The target is a bacterial sigma-70 family RNA polymerase sigma factor.

Target sequence: MSADVTANPPAREDTPESTDAVVDRVVVQQTLDQLGPPQDEILRMAYTEDLPLKTIAERLDMPLGTVKSHIHRGLARMRKSLEVHND

Starting nanobody, numbered sequentially along the chain like the target: QVQLQESGGGLVQAGGSLRLSCAASGRTSILRATGWFRQAPGKEREFVAAVRLSDGRTYYADSVKGRFTISRDNAKNTVFLQMNSLKPEDTAVYYCAGFFINIGLSNGENAAYWGKGTQVTVSS

Backbone model:
Amino acid sequence: MSADVTANPPAREDTPESTDAVVDRVVVQQTLDQLGPPQDEILRMAYTEDLPLKTIAERLDMPLGTVKSHIHRGLARMRKSLEVHND
Amino acid sequence: QVQLQESGGGLVQAGGSLRLSCAASGRTSILRATGWFRQAPGKEREFVAAVRLSDGRTYYADSVKGRFTISRDNAKNTVFLQMNSLKPEDTAVYYCAGFFINIGLSNGENAAYWGKGTQVTVSS
């Protein structure tokens, strides 16, 4: 990292950075809602609650392989949805 | 939309060092982790390292442990890969990947965004 990068300050109090983060979280939550069961619950646990795979599988009484498959497919759907919503 | 741009690749002699950078732009707050993968000619893309953006926890492929260090600078939305003690088998295109979740960071199929890649060539 070059020395001039140290002059790149963090966001200031008048910046919309925290507002942008809130908007981004709302967009992600809406995207999760559109996935439908069981992917909506699985990805909400993974994204919003940051739960590990084993915990998700245990709480849903679902085999690890099945949870992984839903995560794989749900992530692909999320990525496509978020690509359409340019900000 | 998140864009990832790698830099820092190049030609280096065996035993040398390089530092790769991955700068993220756009809707970066949706990412939970950033990682590095690499692909040598004729081989499948393989996991190198990843870092959780919230707390800086790191993960490494066994082949790079002790030689490579991944780190983050959240203020600049940038992740770094310090590569030391480079070997000819480290020669590859290195790709930055962005993740929505912290599950399966060694699996490139779970990545949401990819950079264009940067070439690292280690001569003997």
């Amino acid at each position: 990292m070059s020395a001039d990068v140290t002059a790149n300050p963090p966001a200031r109090e008048d910046t919309p950075e925290s507002t942008d983060a809130v908007v981004d979280r709302v967009v992600v939550q809406q995207t999760l809602d559109q996935l439908g069961p069981p992917q909506d619950e699985i990805l909400r646990m993974a994204y919003t609650e940051d739960l590990p795979l084993k915990t998700i599988a245990e709480r849903l009484d679902m085999p690890l392989g099945t949870v992984k498959s839903h995560i794989h497919r749900g992530l692909a759907r999320m990525r496509k949805s978020l690509e359409v919503h340019n900000d | 939309q998140v864009q990832l741009q790698e830099s820092g690749g190049g030609l280096v002699q065996a035993g040398g060092s390089l530092r790769l950078s991955c700068a993220a732009s756009g809707r970066t707050s949706i990412l939970r982790a950033t990682g590095w993968f690499r692909q040598a000619p004729g081989k499948e893309r393989e996991f190198v390292a990843a870092v959780r953006l919230s707390d800086g926890r790191t993960y490494y492929a066994d082949s790079v442990k002790g030689r490579f260090t991944i780190s983050r600078d959240n203020a600049k939305n940038t992740v770094f890969l310090q590569m030391n003690s480079l070997k000819p088998e480290d020669t590859a295109v290195y790709y930055c990947a962005g993740f929505f979740i912290n599950i399966g960071l060694s699996n490139g199929e779970n990545a949401a965004y990819w950079g264009k890649g940067t070439q690292v060539t280690v001569s003997s």

Every structure and binding effect here is a computed prediction, best read as an informed guess rather than a measurement.

## Mutant 1: F100L + A112T

Both mutations sit in the nanobody's CDR3 loop. F100 rests against target L75, M78, R79 and L82, and A112 against target R79. Modeling suggests that the binder gains affinity, so this mutant becomes the incumbent.

L100 only grazes target Y47, L75, M78 and L82. T112 keeps the R79 contact and adds a backbone hydrogen bond to it, while binder R27 picks up target V27. A smaller hydrophobic residue at 100 may let the loop settle better, though either mutation could be responsible.

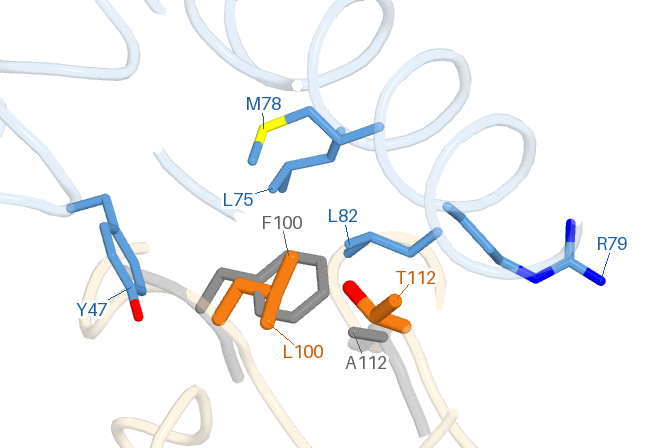
F100L + A112T by target Y47, L75, M78, R79 and L82, with old side chains gray, new ones orange and target residues blue. Each close-up shows one of several predicted models, with close polar atoms joined by dashes; the text follows the consensus of the predictions, so the two can differ.

## Mutant 2: E109Q + N110Y

In CDR3, E109 touches target H72 and N110 touches target L75. The predicted verdict is improved binding, and both mutations carry forward.

Q109 barely reaches H72, but Y110 lies against target I71 and H72, and binder L100 now sits firmly on target L75 and M78. An aromatic ring plausibly covers this helix face better than a small amide, although removing the charge at 109 may also help.

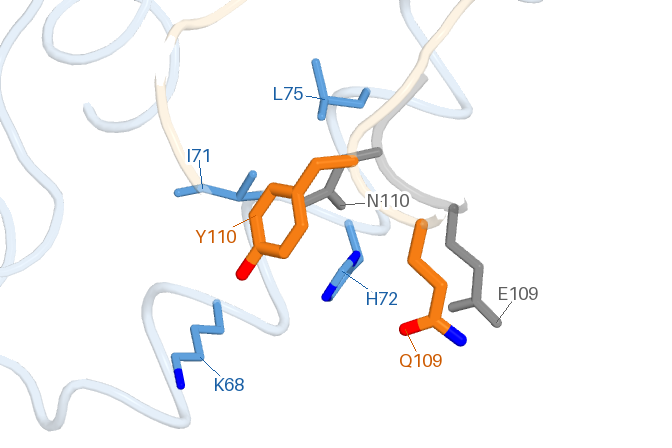
N110Y + E109Q near target I71, H72 and L75.

## Mutant 3: N102Y + I103F

In CDR3, N102 hydrogen-bonds to target D50 and I103 leans on target L53. With both made aromatic, predicted binding drops sharply.

Y102 touches D50 without the hydrogen bond, F103 reaches target L53 and K68, and binder L100 loses target M78. Two rings may be too bulky here, and contact with a carboxylate is probably a poor substitute for bonding to it.

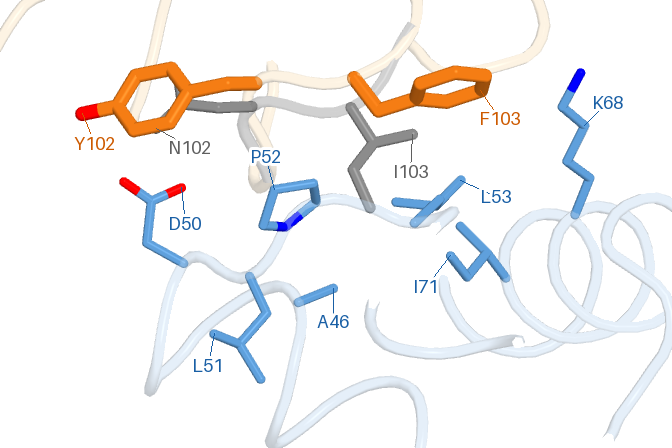
I103F + N102Y near target D50, L53 and K68.

## Mutant 4: R32I + I103K

R32, in CDR1, lies against target Y47 and hydrogen-bonds to it, while binder I103 contacts target L53. The prediction places this mutant far below the incumbent.

No reliable pose emerges, so there are no new contacts to read. Isoleucine cannot make arginine's side-chain hydrogen bond, and lysine brings charge to a hydrophobic contact. Either could be costly.

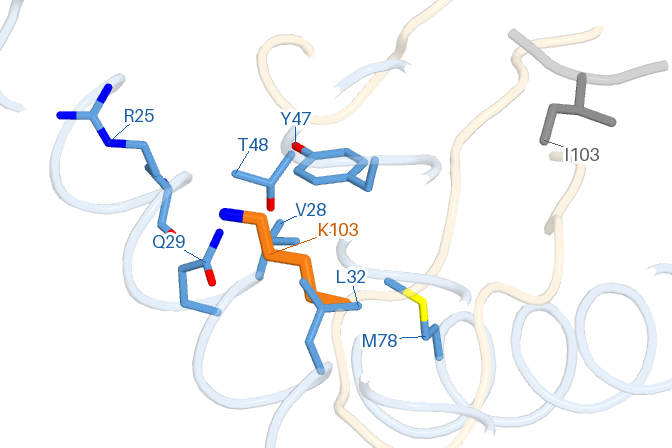
I103K laid onto the incumbent's pose, with target V28, L32, Y47 and M78 among the residues drawn.

## Mutant 5: R27K + L100F

R27, in CDR1, forms a salt bridge with target D24 and touches target V27. Binder L100 sits on target L75 and M78. All told, this mutant is predicted to bind more weakly.

K27 keeps the salt bridge but loses V27, and binder S29 stops packing against D24. F100 spreads across target V28, Y47, L75, M78 and L82. Touching more residues need not mean fitting better, and the result agrees with mutant 1 in hinting that leucine suits position 100.

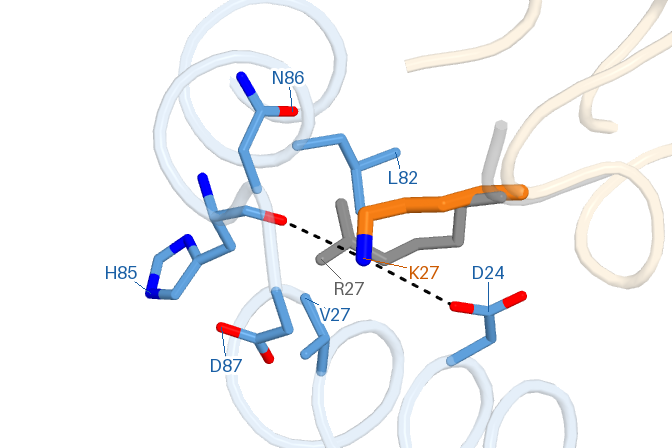
R27K near target D24 and V27.

## Mutant 6: Q109F + Y110R

Binder Q109 skims target H72, while Y110 covers target I71 and H72. In the modeled complex, this mutant binds far less favorably than the incumbent.

F109 finds no steady partner, R110 moves to target L75, and the pose shifts. Binder R32 loses its hydrogen bond to target Y47, and binder I103 leaves target L53. The tyrosine may have been helping to position the whole nanobody.

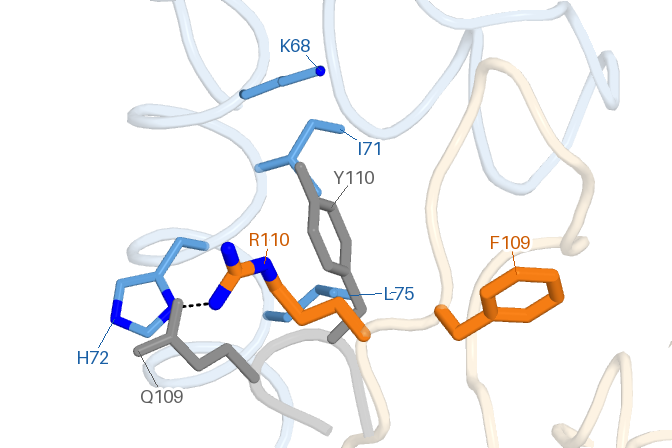
Y110R + Q109F near target I71, H72 and L75.

## Mutant 7: Q109E + T112A

These mutations restore two starting residues. Q109 lightly contacts target H72, and T112 packs against target R79 with a backbone hydrogen bond. Modeling suggests a large loss of affinity.

E109 still skims H72, and A112 touches R79 without the hydrogen bond. Threonine may hold the backbone in a useful shape, or the returning charge may be unwelcome, but such modest contact changes hardly explain the size of the drop.

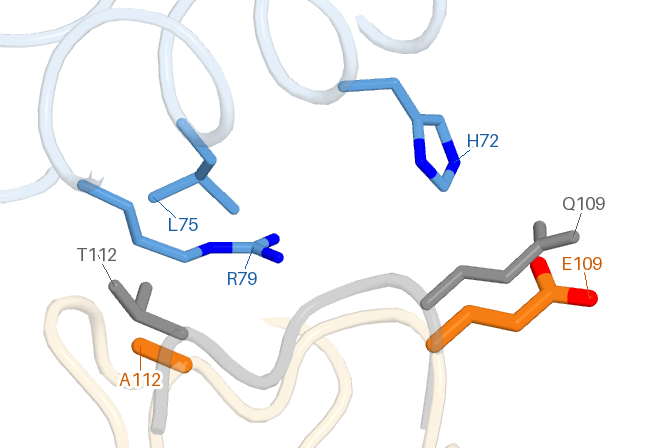
T112A + Q109E near target H72, L75 and R79.

## Mutant 8: S29N + S54G

S29, in CDR1, touches target A21 and D24 and hydrogen-bonds to D24. S54, in CDR2, has no steady target contact. The computed verdict is better binding, making this the new incumbent.

N29 keeps serine's contacts and adds a backbone hydrogen bond to D24, while G54 stays clear of the target. Firmer bonding to the aspartate is the visible explanation, though glycine could help indirectly by relaxing CDR2.

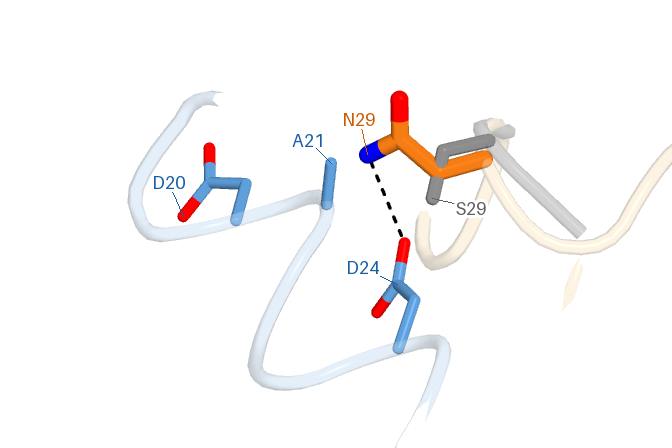
S29N near target D20, A21 and D24.

## Mutant 9: N29S + T112A

Binder N29 touches target A21 and D24, bonding to D24 through both side chain and backbone. T112 at this point simply rests on target R79. With both reverted, predicted binding falls steeply.

S29 keeps a hydrogen bond to D24 but loses the backbone bond and the packing there. A112 still touches R79. Serine was tolerated in earlier incumbents, and T112A also appeared in mutant 7, so suspicion falls on the loss of threonine.

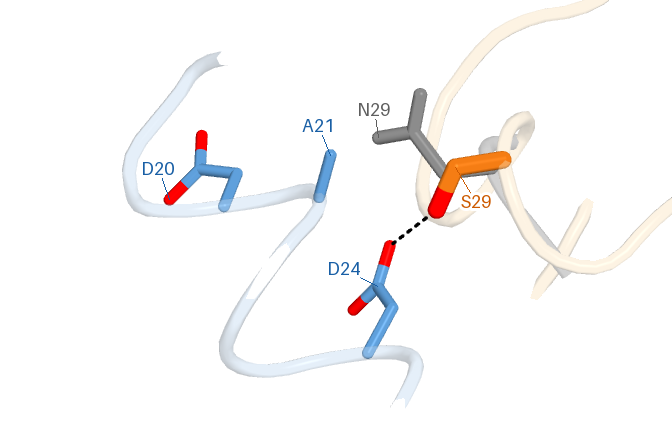
N29S near target D20, A21 and D24.

## Mutant 10: I30V + L100Y

I30, in CDR1, nestles against target D24 and V28, and its backbone hydrogen-bonds to target Y47. Binder L100 contacts target L75 and M78. This mutant's predicted binding ranks well below the incumbent's.

The pose shifts. V30 retains V28 and the Y47 bond but loses D24, while Y100 extends to target L82. Valine may be too short, or tyrosine too large and polar for this hydrophobic patch.

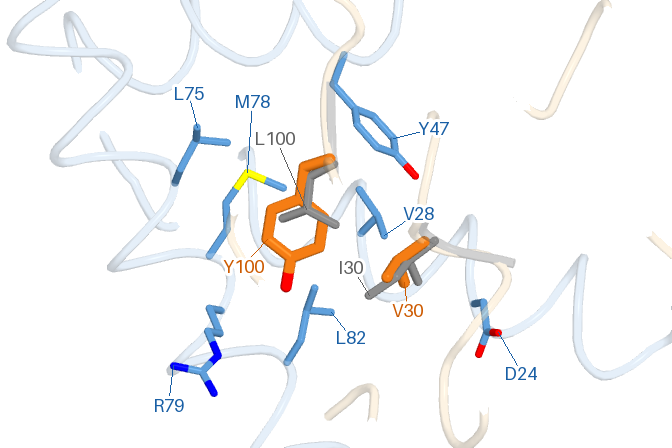
L100Y + I30V near target D24, V28, Y47, L75, M78 and L82.

## Mutant 11: R27Y + I101G

Binder R27 pairs with target D24 and touches target V27. I101, in CDR3, sits among target A46, Y47 and L75. Overall, the mutant is expected to bind much more weakly.

The prediction gives no trustworthy pose. Tyrosine cannot form the salt bridge, and glycine removes a hydrophobic side chain while loosening the loop, so two likely anchors disappear together.

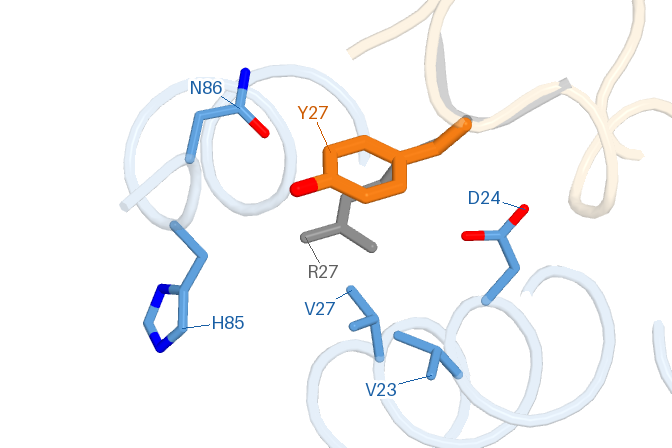
R27Y laid onto the incumbent's pose, near target D24, V27, H85 and N86.

## Mutant 12: R27Y + R52A

Each arginine makes a salt bridge: binder R27 with target D24, and R52, in CDR2, with target D50. Modeled against the target, this mutant binds much less favorably than the incumbent.

Y27 touches target D24, V27, H85 and N86 and hydrogen-bonds to N86, while A52 has no steady contact. The new contacts apparently cannot make up for removing positive charge opposite both aspartates.

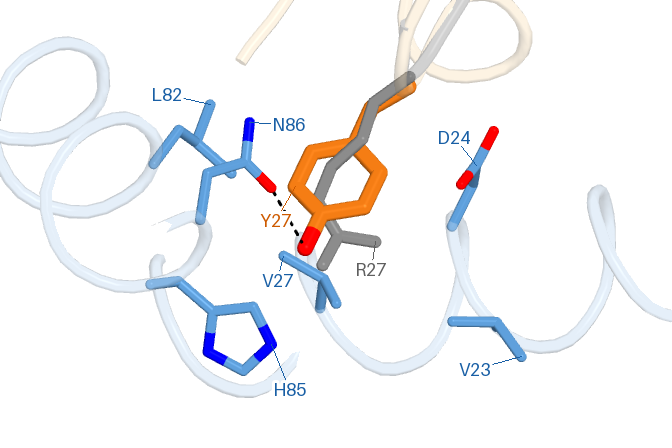
R27Y near target D24, V27, H85 and N86.

## Mutant 13: R52K + G54L

In CDR2, R52 bridges to target D50 and G54 has no steady partner. Modeling suggests that the binder roughly retains its affinity, and the incumbent stays.

K52 only brushes D50, and L54 stays off the target. The close D50 salt bridge therefore looks dispensable, at least while a positive charge remains nearby. That points tentatively to R27Y as the larger problem in mutant 12.

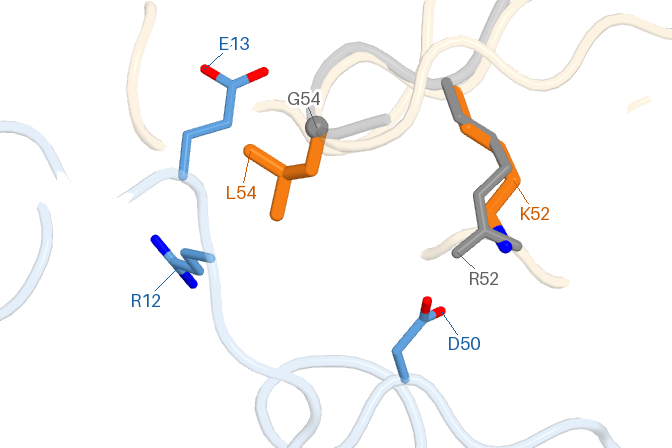
R52K + G54L with target R12, E13 and D50.

## Mutant 14: I30H + I103W

Binder I30 contacts target D24 and V28 and bonds through its backbone to target Y47. Binder I103 rests on target L53. The predicted verdict is much worse binding.

H30 touches target V28 and L82 but loses D24 and the Y47 bond. W103 spreads over target A7 and D50 through L53, hydrogen-bonding to D50 and the L51 backbone. The pose shifts, suggesting that these bulkier residues find new partners at the expense of the original fit.

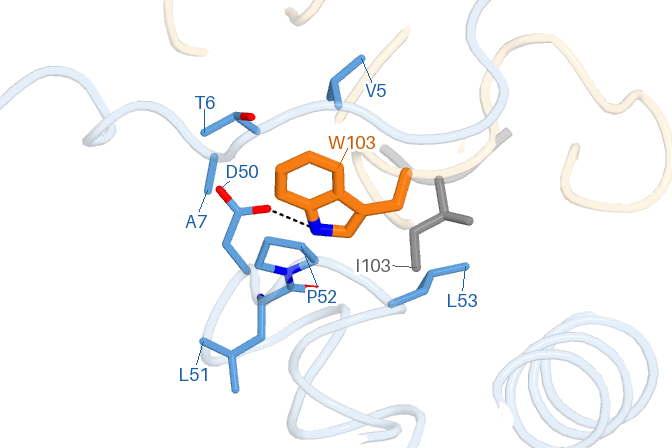
I103W near target A7, D50, L51, P52 and L53.

## Mutant 15: R32M + T112V

Binder R32 packs against and hydrogen-bonds to target Y47, and T112 touches target R79. With these more hydrophobic replacements, predicted binding goes down a long way.

M32 keeps only the packing, and V112 touches target L75 as well as R79. Binder I30 loses its hydrogen bond to Y47, and binder N102 loses its bond to target D50. R32 may support this wider polar network, though threonine's missing hydroxyl could matter too.

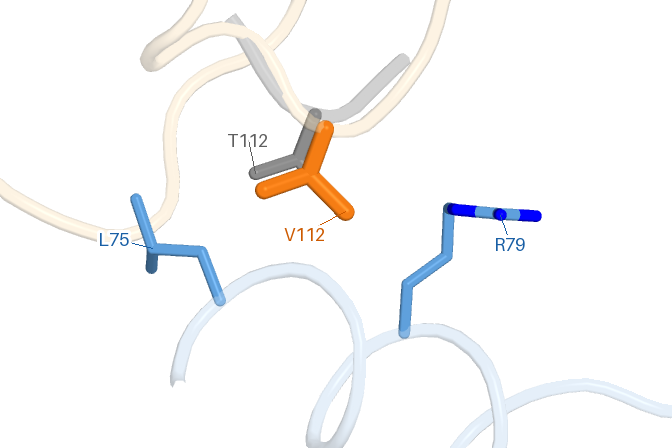
T112V near target L75 and R79.

## Mutant 16: I101A + T112H

Binder I101 fills the space by target A46, Y47 and L75, while T112 lies on target R79. The computed ranking puts this mutant far beneath the incumbent.

As with the glycine substitution in mutant 11, no dependable pose appears. Shrinking I101 probably leaves a hydrophobic gap, although histidine may also fit poorly beside R79.

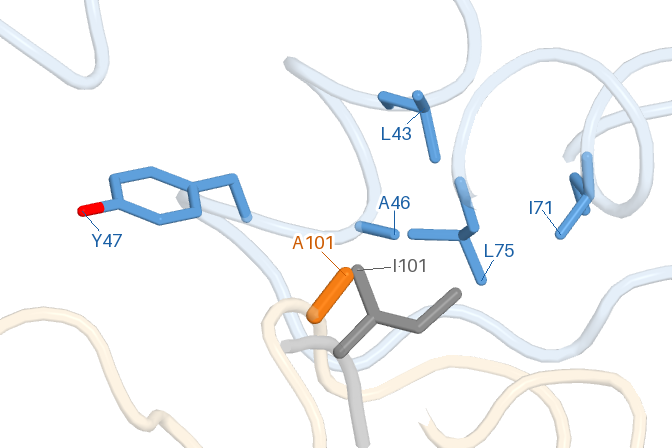
I101A laid onto the incumbent's pose, near target A46, Y47 and L75.

## Mutant 17: R32Q + Y110D

Binder R32 engages target Y47, and Y110 lies across target I71 and H72. Taken together, the mutations are predicted to weaken binding greatly.

Q32 has no steady contact, D110 hydrogen-bonds to H72 but gives up the ring's packing, and the pose shifts. Glutamine may be too short to replace arginine, and aspartate offers little to the hydrophobic I71.

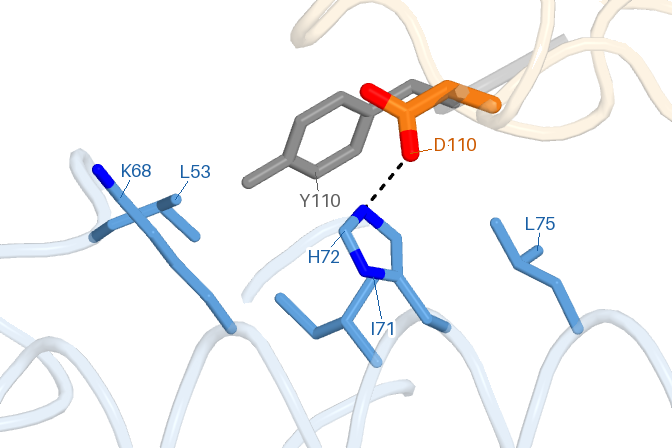
Y110D near target I71, H72 and L75.

## Mutant 18: I30L + I103F

Binder I30 packs on target D24 and V28, with its backbone bonded to target Y47, and I103 touches target L53. In the predicted complex, this mutant binds far less favorably than the incumbent.

L30 keeps V28 and the Y47 bond but trades D24 for target L82, while F103 adds target K68. Binder R27 loses target V27, and binder N29 loses its backbone bond to D24. Shape seems to matter beyond hydrophobicity, since even these conservative swaps disturb CDR1.

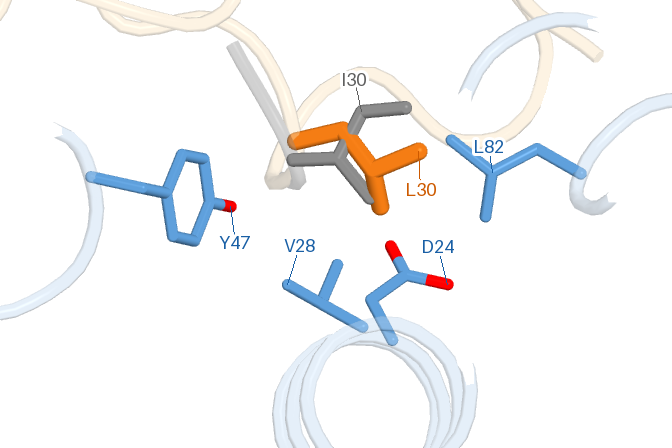
I30L near target D24, V28, Y47 and L82.

## Mutant 19: N29V + R32M

In CDR1, N29 touches target A21 and hydrogen-bonds to target D24, while R32 hydrogen-bonds to target Y47. Modeling suggests that the binder loses much of its affinity.

No convincing pose is found. Neither replacement offers the side-chain hydrogen bonds of the original, which probably weakens CDR1's hold at both sites.

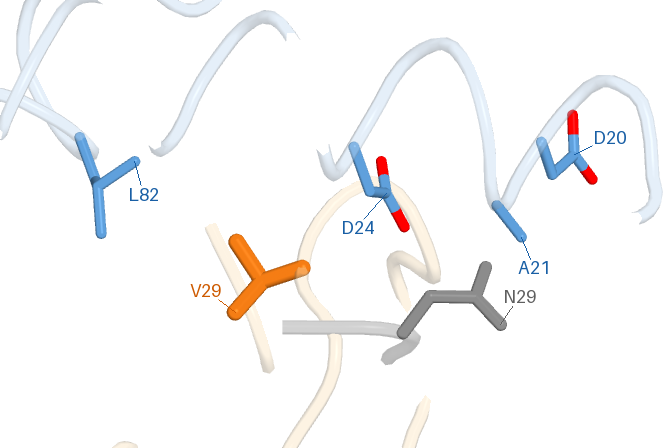
N29V laid onto the incumbent's pose, near target D20, A21 and D24.

## What the target wants

The best design is mutant 8, which carries S29N + S54G + F100L + E109Q + N110Y + A112T. Its predicted binding is far better than the starting nanobody's, and its interface is modeled with confidence.

Final sequence: QVQLQESGGGLVQAGGSLRLSCAASGRTNILRATGWFRQAPGKEREFVAAVRLGDGRTYYADSVKGRFTISRDNAKNTVFLQMNSLKPEDTAVYYCAGFLINIGLSNGQYATYWGKGTQVTVSS

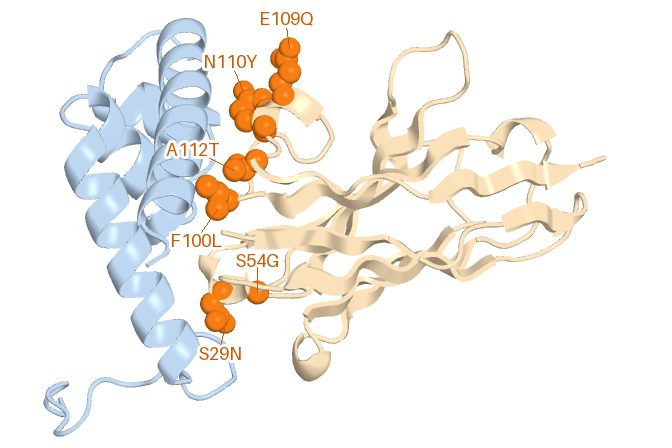
The final complex, with the target pale blue, the binder pale orange and side chains that differ from the start as orange spheres.

Because mutations came in pairs, each position's role is an inference. In CDR1, the predictions favor arginine at 27 and asparagine at 29 to engage target D24, isoleucine at 30 against target V28, and arginine at 32 to hydrogen-bond with target Y47.

In CDR3, they favor medium-sized aliphatic residues: leucine at 100 on target L75 and M78, isoleucine at 101 among target A46, Y47 and L75, and isoleucine at 103 on target L53. Around these, the preferred binder residues are N102 for bonding to target D50, Y110 for covering target I71 and H72, T112 beside target R79, and perhaps the neutral Q109. CDR2 looks more forgiving, accepting lysine at 52 together with leucine at 54.

The predictions argue against aromatic rings at binder positions 100 and 103, shrinking I101, putting charge at 110, and removing the polar side chains that meet target D24 and Y47. Extra contacts alone are a poor guide, since several mutants touch more of the target yet are predicted to bind less well.